Scientist: The target is a Hyphomicrobiaceae 3',5'-cyclic-nucleotide phosphodiesterase, possibly one domain of it: MNSIQRSGMVVAFVSAMGLSALLSGAHAQANCVKYGNLALKQAREYEQRKCGPMDARWSTDLKAHISWCSSVGPTQWRGELKKRAEVLSKCAG

The starting binder is a nanobody: QVQLQESGGGLVQAGGSLRLSCKASGISVSSLLITWYRQAPGKERELVALIRDDSTRFTVDSVKGRFTISRDNVQNTVYLEMNNLKPEDTAVYYCNADDLRGLEEYWGQGTQVTVSS

Folding the sequences together gives this model.
Amino acid sequence: MNSIQRSGMVVAFVSAMGLSALLSGAHAQANCVKYGNLALKQAREYEQRKCGPMDARWSTDLKAHISWCSSVGPTQWRGELKKRAEVLSKCAG
Amino acid sequence: QVQLQESGGGLVQAGGSLRLSCKASGISVSSLLITWYRQAPGKERELVALIRDDSTRFTVDSVKGRFTISRDNVQNTVYLEMNNLKPEDTAVYYCNADDLRGLEEYWGQGTQVTVSS
Repeated sequence: MNSIQRSGMVVAFVSAMGLSALLSGAHAQANCVKYGNLALKQAREYEQRKCGPMDARWSTDLKAHISWCSSVGPTQWRGELKKRAEVLSKCAG
Repeated sequence: QVQLQESGGGLVQAGGSLRLSCKASGISVSSLLITWYRQAPGKERELVALIRDDSTRFTVDSVKGRFTISRDNVQNTVYLEMNNLKPEDTAVYYCNADDLRGLEEYWGQGTQVTVSS
């Protein structure tokens, strides 16, 4: 049941996203590499300044940040950068 | 105030080399994430390479082995060394910097790289 629909839906999702989604895939991955490196810098600053408890938002696992970015859209990962920046601004002074 | 100034672009034959420079003022490059982007006519801007404050580097697959990003903290400059250039590398190359907290983003003006066949 799910295997047939999952396979068809995976192909359909790629097709529904169209050729633009396929052509944008390399750019989207590169954007998430940039996101992950920014998130890592933010997490390391948070840890160094001892701003609070380390949780998933503040993970120093680069791959985790890249993977999460790839699972969401630009509005979400830009928002996450901003949320971290706001916390850091209060901690930094 | 923080500024980034790119230089080193120009016209080069295929197979040639160029070194782009991104000189920062008003802030130390050692505290930044520096990213090179490029934008070819009619295309979206794309990430090419980045270097973190701990000097870890990333380069996209299409230029891996040909392009090298590096940093000189004394000159306060980040470089993009481009070897074995191809016509598809023709683009405006932009230097981008982000501070430690991701609050401030800075862009250079861009430098044109044109690779003739």

Where does it sit?

Colleague: Against a helical, lysine-rich surface. Numbering each chain sequentially, target Lys34 forms hydrogen bonds with binder Thr35, Tyr37 and Asn96, and a salt bridge with binder Asp98. Binder Asp54 pairs with target Arg44. All structures and binding outcomes here are computational estimates, not measurements.

Scientist: What about changing the binder's phenylalanine 58 to leucine and arginine 101 to glutamine?

Colleague: Computed binding goes down. Phe58 in CDR2 rests against target Val33, while Arg101 in CDR3 only grazes the target. This candidate has no reliable pose, and neither substitution can be blamed alone.

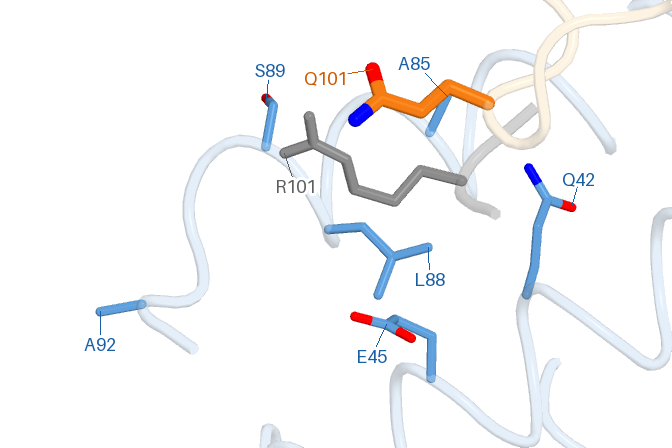
Arginine 101 to glutamine, with the old side chain gray, the new orange, and target residues including Gln42, Glu45 and Leu88 blue. In every panel, a dashed line is a polar contact in that particular model; a bond that most other predictions lack is treated as absent in the text.

Scientist: And aspartate 53 to glutamine?

Colleague: It underperforms in silico. This CDR2 aspartate lies just within reach of target Lys41, so neutralizing it may cost an attraction, though the candidate's placement is uncertain.

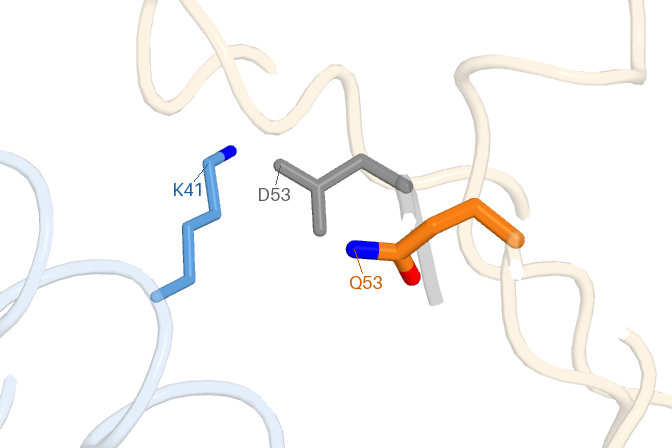
Aspartate 53 to glutamine, beside target Lys41.

Scientist: Arginine 101 to proline?

Colleague: Computed binding goes up, making this the running best. Proline settles against target Leu88, which arginine only brushes, although binder Leu47 loses contact with target Lys34. A stiffer loop or less positive charge may help.

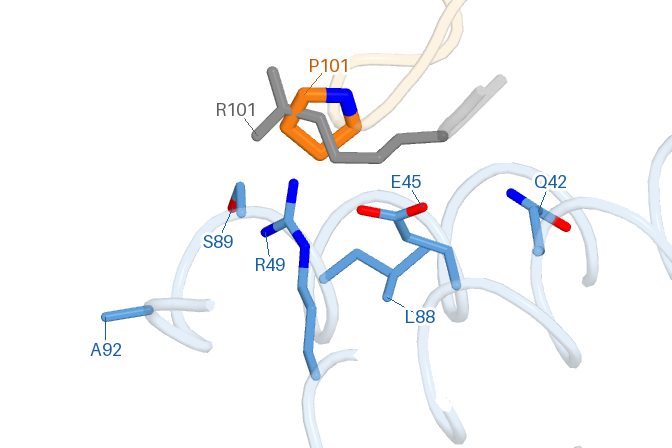
Arginine 101 to proline, with target Gln42, Glu45 and Leu88.

Scientist: What does leucine 100 to methionine do?

Colleague: It underperforms the running best in silico. Leucine in CDR3 touches target Lys41 and Gln42; methionine keeps both and adds Leu38, so the contacts don't explain the drop.

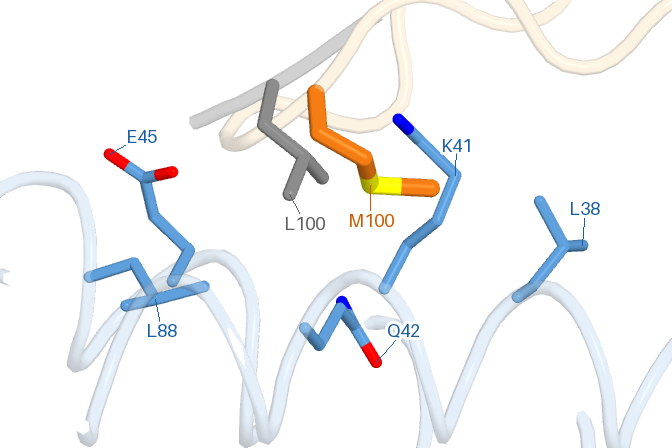
Leucine 100 to methionine, with target Leu38, Lys41 and Gln42.

Scientist: And leucine 100 to glutamate?

Colleague: That outperforms in silico and is kept. Glutamate gives up leucine's contacts and makes no lasting ones, but binder Pro101 now lies against target Leu38 and Lys41 and gains a backbone hydrogen bond to Gln42. Binder Leu103 leaves target Leu81. The loop seems to resettle, and negative charge may suit this basic surface.

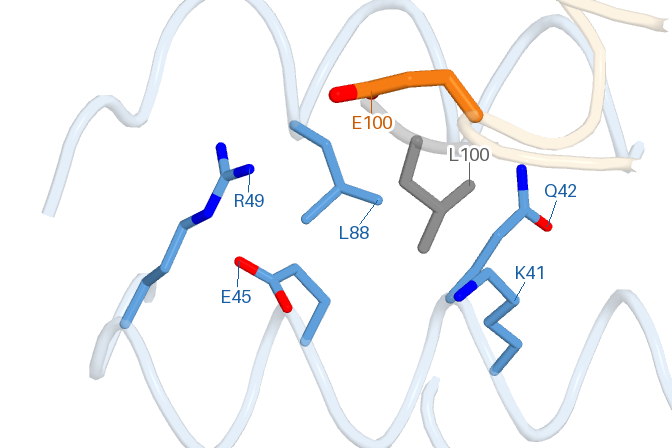
Leucine 100 to glutamate, with target Lys41, Gln42 and Glu45.

Scientist: How about threonine 35 to leucine?

Colleague: Computed binding goes down sharply. This CDR1 position trades its hydrogen bond to target Lys34 for simple packing. The pose shifts and binder Tyr37 loses its bond to that lysine too. Despite a new salt bridge from binder Glu105, the lysine appears to need its original polar partners.

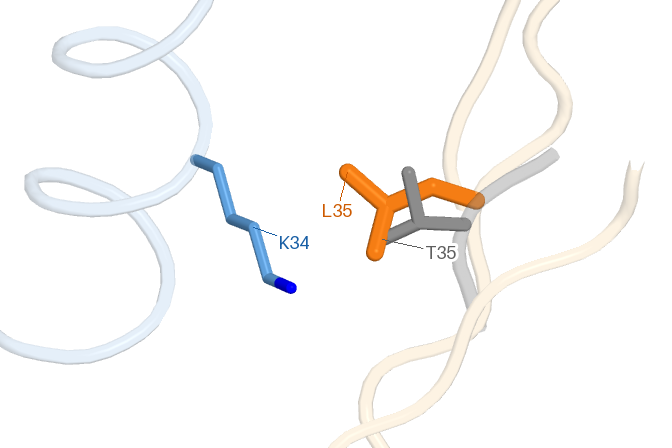
Threonine 35 to leucine, beside target Lys34.

Scientist: Leucine 33 to glutamate?

Colleague: It underperforms badly in silico. Leu33 in CDR1 lies against target Lys34 and Asn37, and with glutamate no dependable pose emerges. The position probably needs nonpolar packing, even beside a lysine.

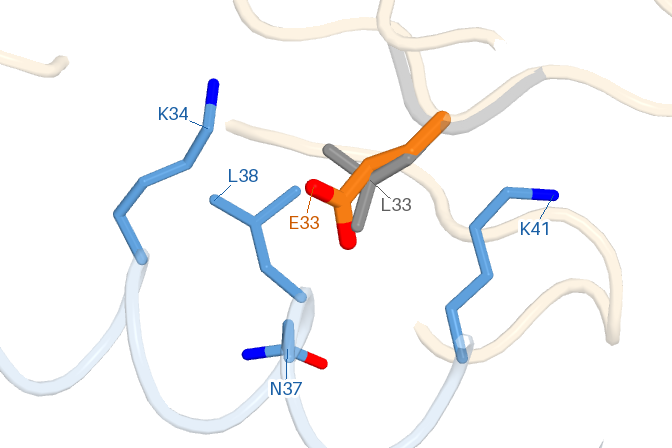
Leucine 33 to glutamate, overlaid on the earlier pose, with target Lys34, Asn37, Leu38 and Lys41.

Scientist: Proline 101 to histidine, together with leucine 103 to phenylalanine?

Colleague: Computed binding falls steeply. Pro101 fits against target Leu38, Lys41 and Gln42, and Leu103 against Ala85, whereas this candidate cannot be placed reliably. The larger rings may fit poorly, but their effects can't be separated.

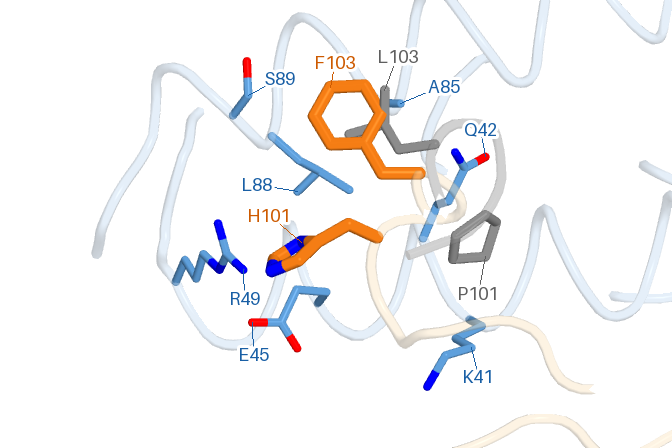
Proline 101 to histidine and leucine 103 to phenylalanine, overlaid on the earlier pose, with target Lys41, Gln42 and Ala85.

Scientist: What about leucine 103 to valine?

Colleague: This candidate outperforms in silico and becomes the running best. Valine only skims target Ala85, where leucine makes fuller contact, and binder Leu50 loses touch with target Asn37. Those losses leave the gain unexplained.

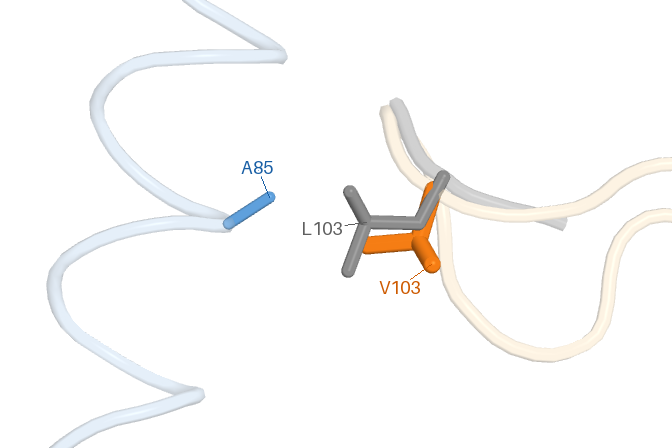
Leucine 103 to valine, beside target Ala85.

Scientist: Aspartate 98 to glutamine?

Colleague: Computed binding goes far down. Asp98 in CDR3 pairs with target Lys34 and touches Leu38. Neutral glutamine cannot form that salt bridge and yields no trustworthy pose, suggesting the charge anchors the interface.

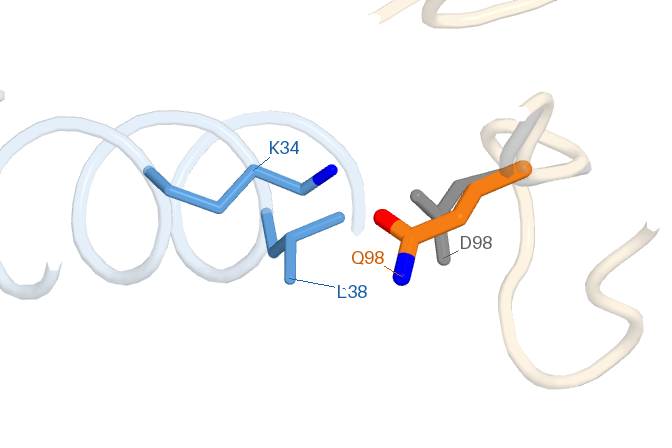
Aspartate 98 to glutamine, overlaid on the earlier pose, with target Lys34 and Leu38.

Scientist: And serine 55 to arginine?

Colleague: In silico, it underperforms by a wide margin. Neither residue holds a target contact from this CDR2 position. Some packing appears elsewhere, but binder Asp53 and Asp54 lose their salt bridges to target Lys41 and Arg44. The added positive charge may disturb those pairings.

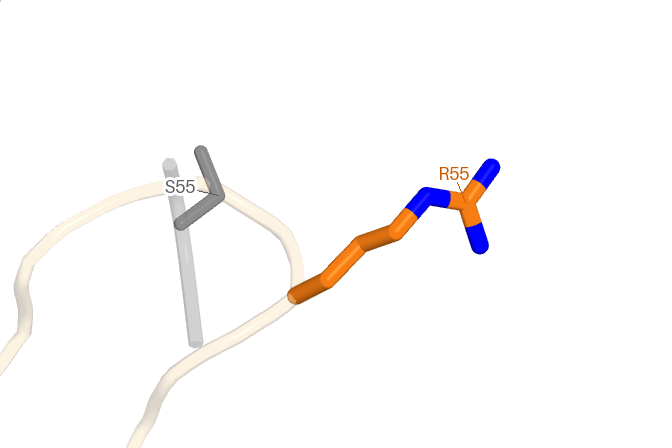
Serine 55 to arginine, with the old binder overlaid on the new pose and no target residue close enough to draw.

Scientist: Glycine 102 to valine?

Colleague: Computed binding drops heavily, with no convincing pose. This CDR3 glycine just brushes target Gln42, Leu81, Lys82 and Ala85. A branched side chain may crowd that space or prevent a backbone turn that glycine allows.

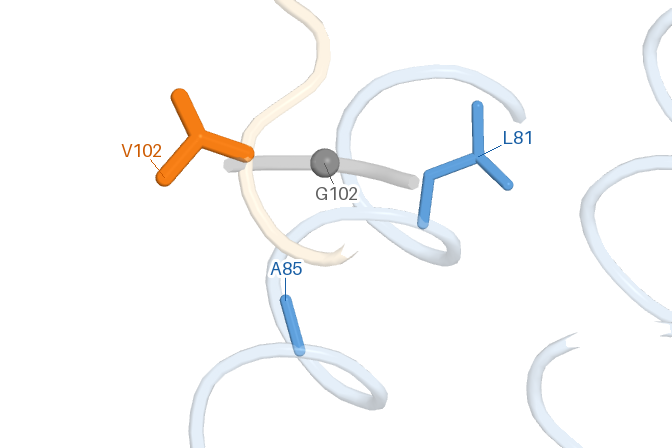
Glycine 102 to valine, with target Leu81 and Ala85.

Scientist: Serine 31 to arginine, plus aspartate 54 to asparagine?

Colleague: The pair underperforms in silico. The binder sits differently, losing both Ser31's backbone hydrogen bond to target Lys41 and Asp54's salt bridge to target Arg44. Neither replacement finds a stable partner, and either could be responsible.

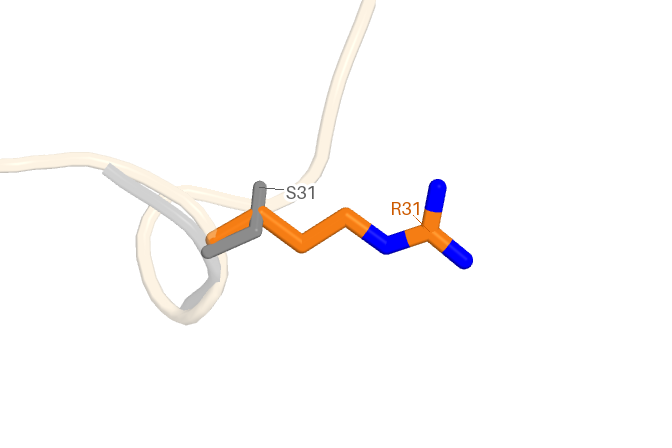
Serine 31 to arginine, with the old binder overlaid on the new pose and no target residue close enough to draw.

Scientist: How does proline 101 to tyrosine fare?

Colleague: Computed binding goes down a long way. Tyrosine keeps the backbone bond to target Gln42 and reaches Glu45, Arg49 and Leu88, but abandons Leu38 and Lys41. Binder Thr35 loses its bond to target Lys34, and binder Glu100 approaches the like-charged target Glu45. The new contacts apparently cannot repay that disruption.

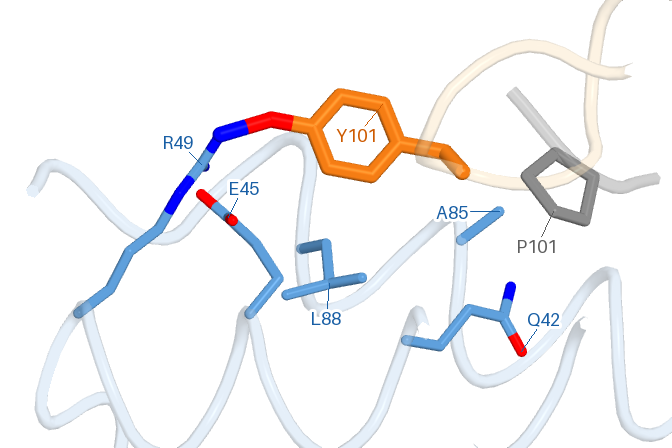
Proline 101 to tyrosine, with the old binder overlaid on the new pose, near target Gln42, Glu45, Arg49 and Leu88.

Scientist: Arginine 52 to serine, with serine 55 to arginine?

Colleague: Computed binding goes up, and both are carried forward. Arg52 hydrogen-bonds to target Asn37 and touches Leu40, but sits near the positive Arg44. Ser52 merely grazes Asn37, Arg55 has no lasting contact, and binder Leu33, Thr35 and Asp53 gain packing. Since Arg55 alone does so poorly, Ser52 appears to rescue it, perhaps by relieving repulsion. Ser52 alone is untested.

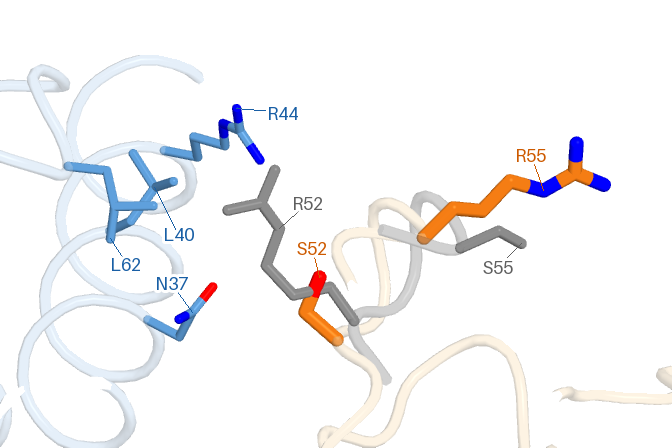
Arginine 52 to serine and serine 55 to arginine, with target Asn37, Leu40 and Arg44.

Scientist: Aspartate 53 to proline?

Colleague: It underperforms severely in silico. Proline still touches target Lys41 but loses the salt bridge, and binder Thr35 loses its hydrogen bond to target Lys34. New interactions from binder Asp99 and Glu105 don't appear to compensate. As with glutamine here, the missing charge is a likely cause.

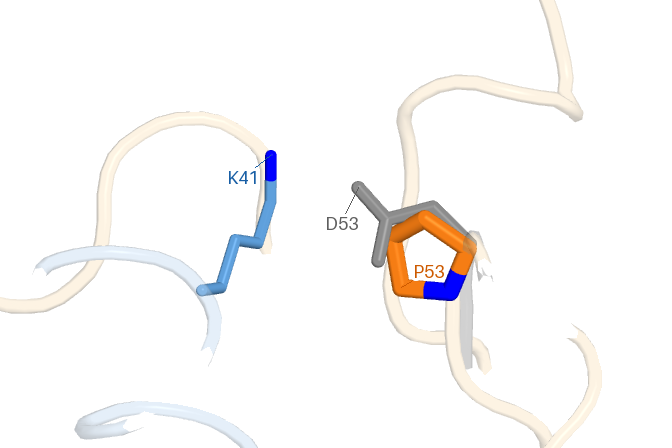
Aspartate 53 to proline, beside target Lys41.

Scientist: And the binder's isoleucine 34 to threonine?

Colleague: Computed binding is essentially unchanged, so the running best stands. Neither side chain engages the target consistently.

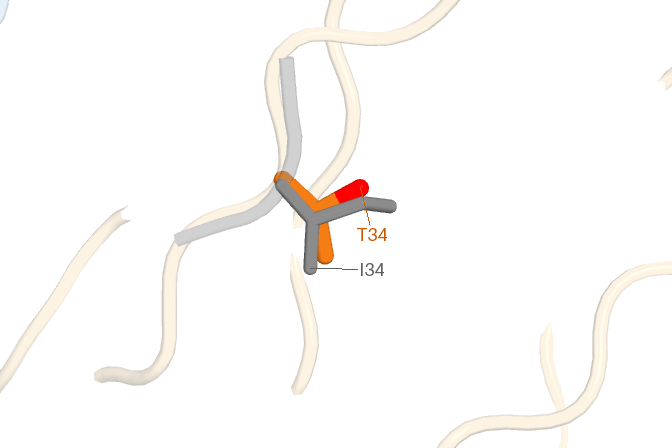
Isoleucine 34 to threonine, with no target residue close enough to draw.

Scientist: Which design is best overall?

Colleague: The one carrying Ser52, Arg55, Glu100, Pro101 and Val103. It far outperforms the start in silico, with a confidently predicted interface: QVQLQESGGGLVQAGGSLRLSCKASGISVSSLLITWYRQAPGKERELVALISDDRTRFTVDSVKGRFTISRDNVQNTVYLEMNNLKPEDTAVYYCNADDEPGVEEYWGQGTQVTVSS

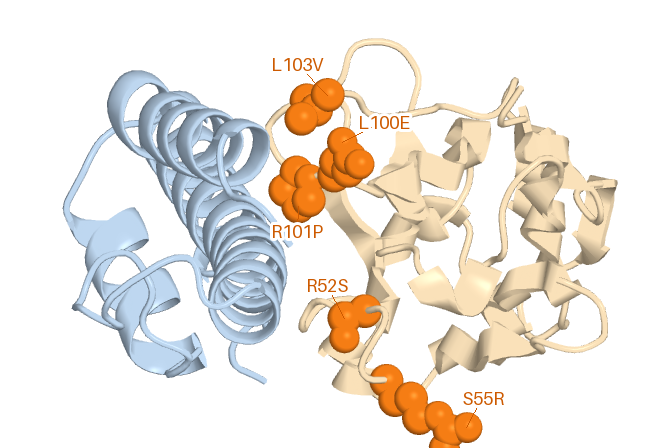
The final complex, target pale blue and binder pale orange, with side chains that differ from the start as orange spheres.

Scientist: So what does this target want from a binder?

Colleague: The predictions favor a polar pocket for target Lys34, built from binder Thr35, Tyr37, Asn96 and a negative Asp98. They also favor aspartates at binder positions 53 and 54, facing target Lys41 and Arg44. Around these, binder Leu33, Leu47, Leu50 and Phe58 supply nonpolar packing. In CDR3 they prefer proline at 101, against target Leu38, Lys41 and Gln42, with glutamate at 100, glycine at 102 and valine at 103.

They disfavor removing those aspartates, putting leucine at 35 or glutamate at 33, placing aromatic rings at 101 or bulk at 102, and carrying arginine at both 52 and 55. Extra contacts alone do not reliably raise computed binding.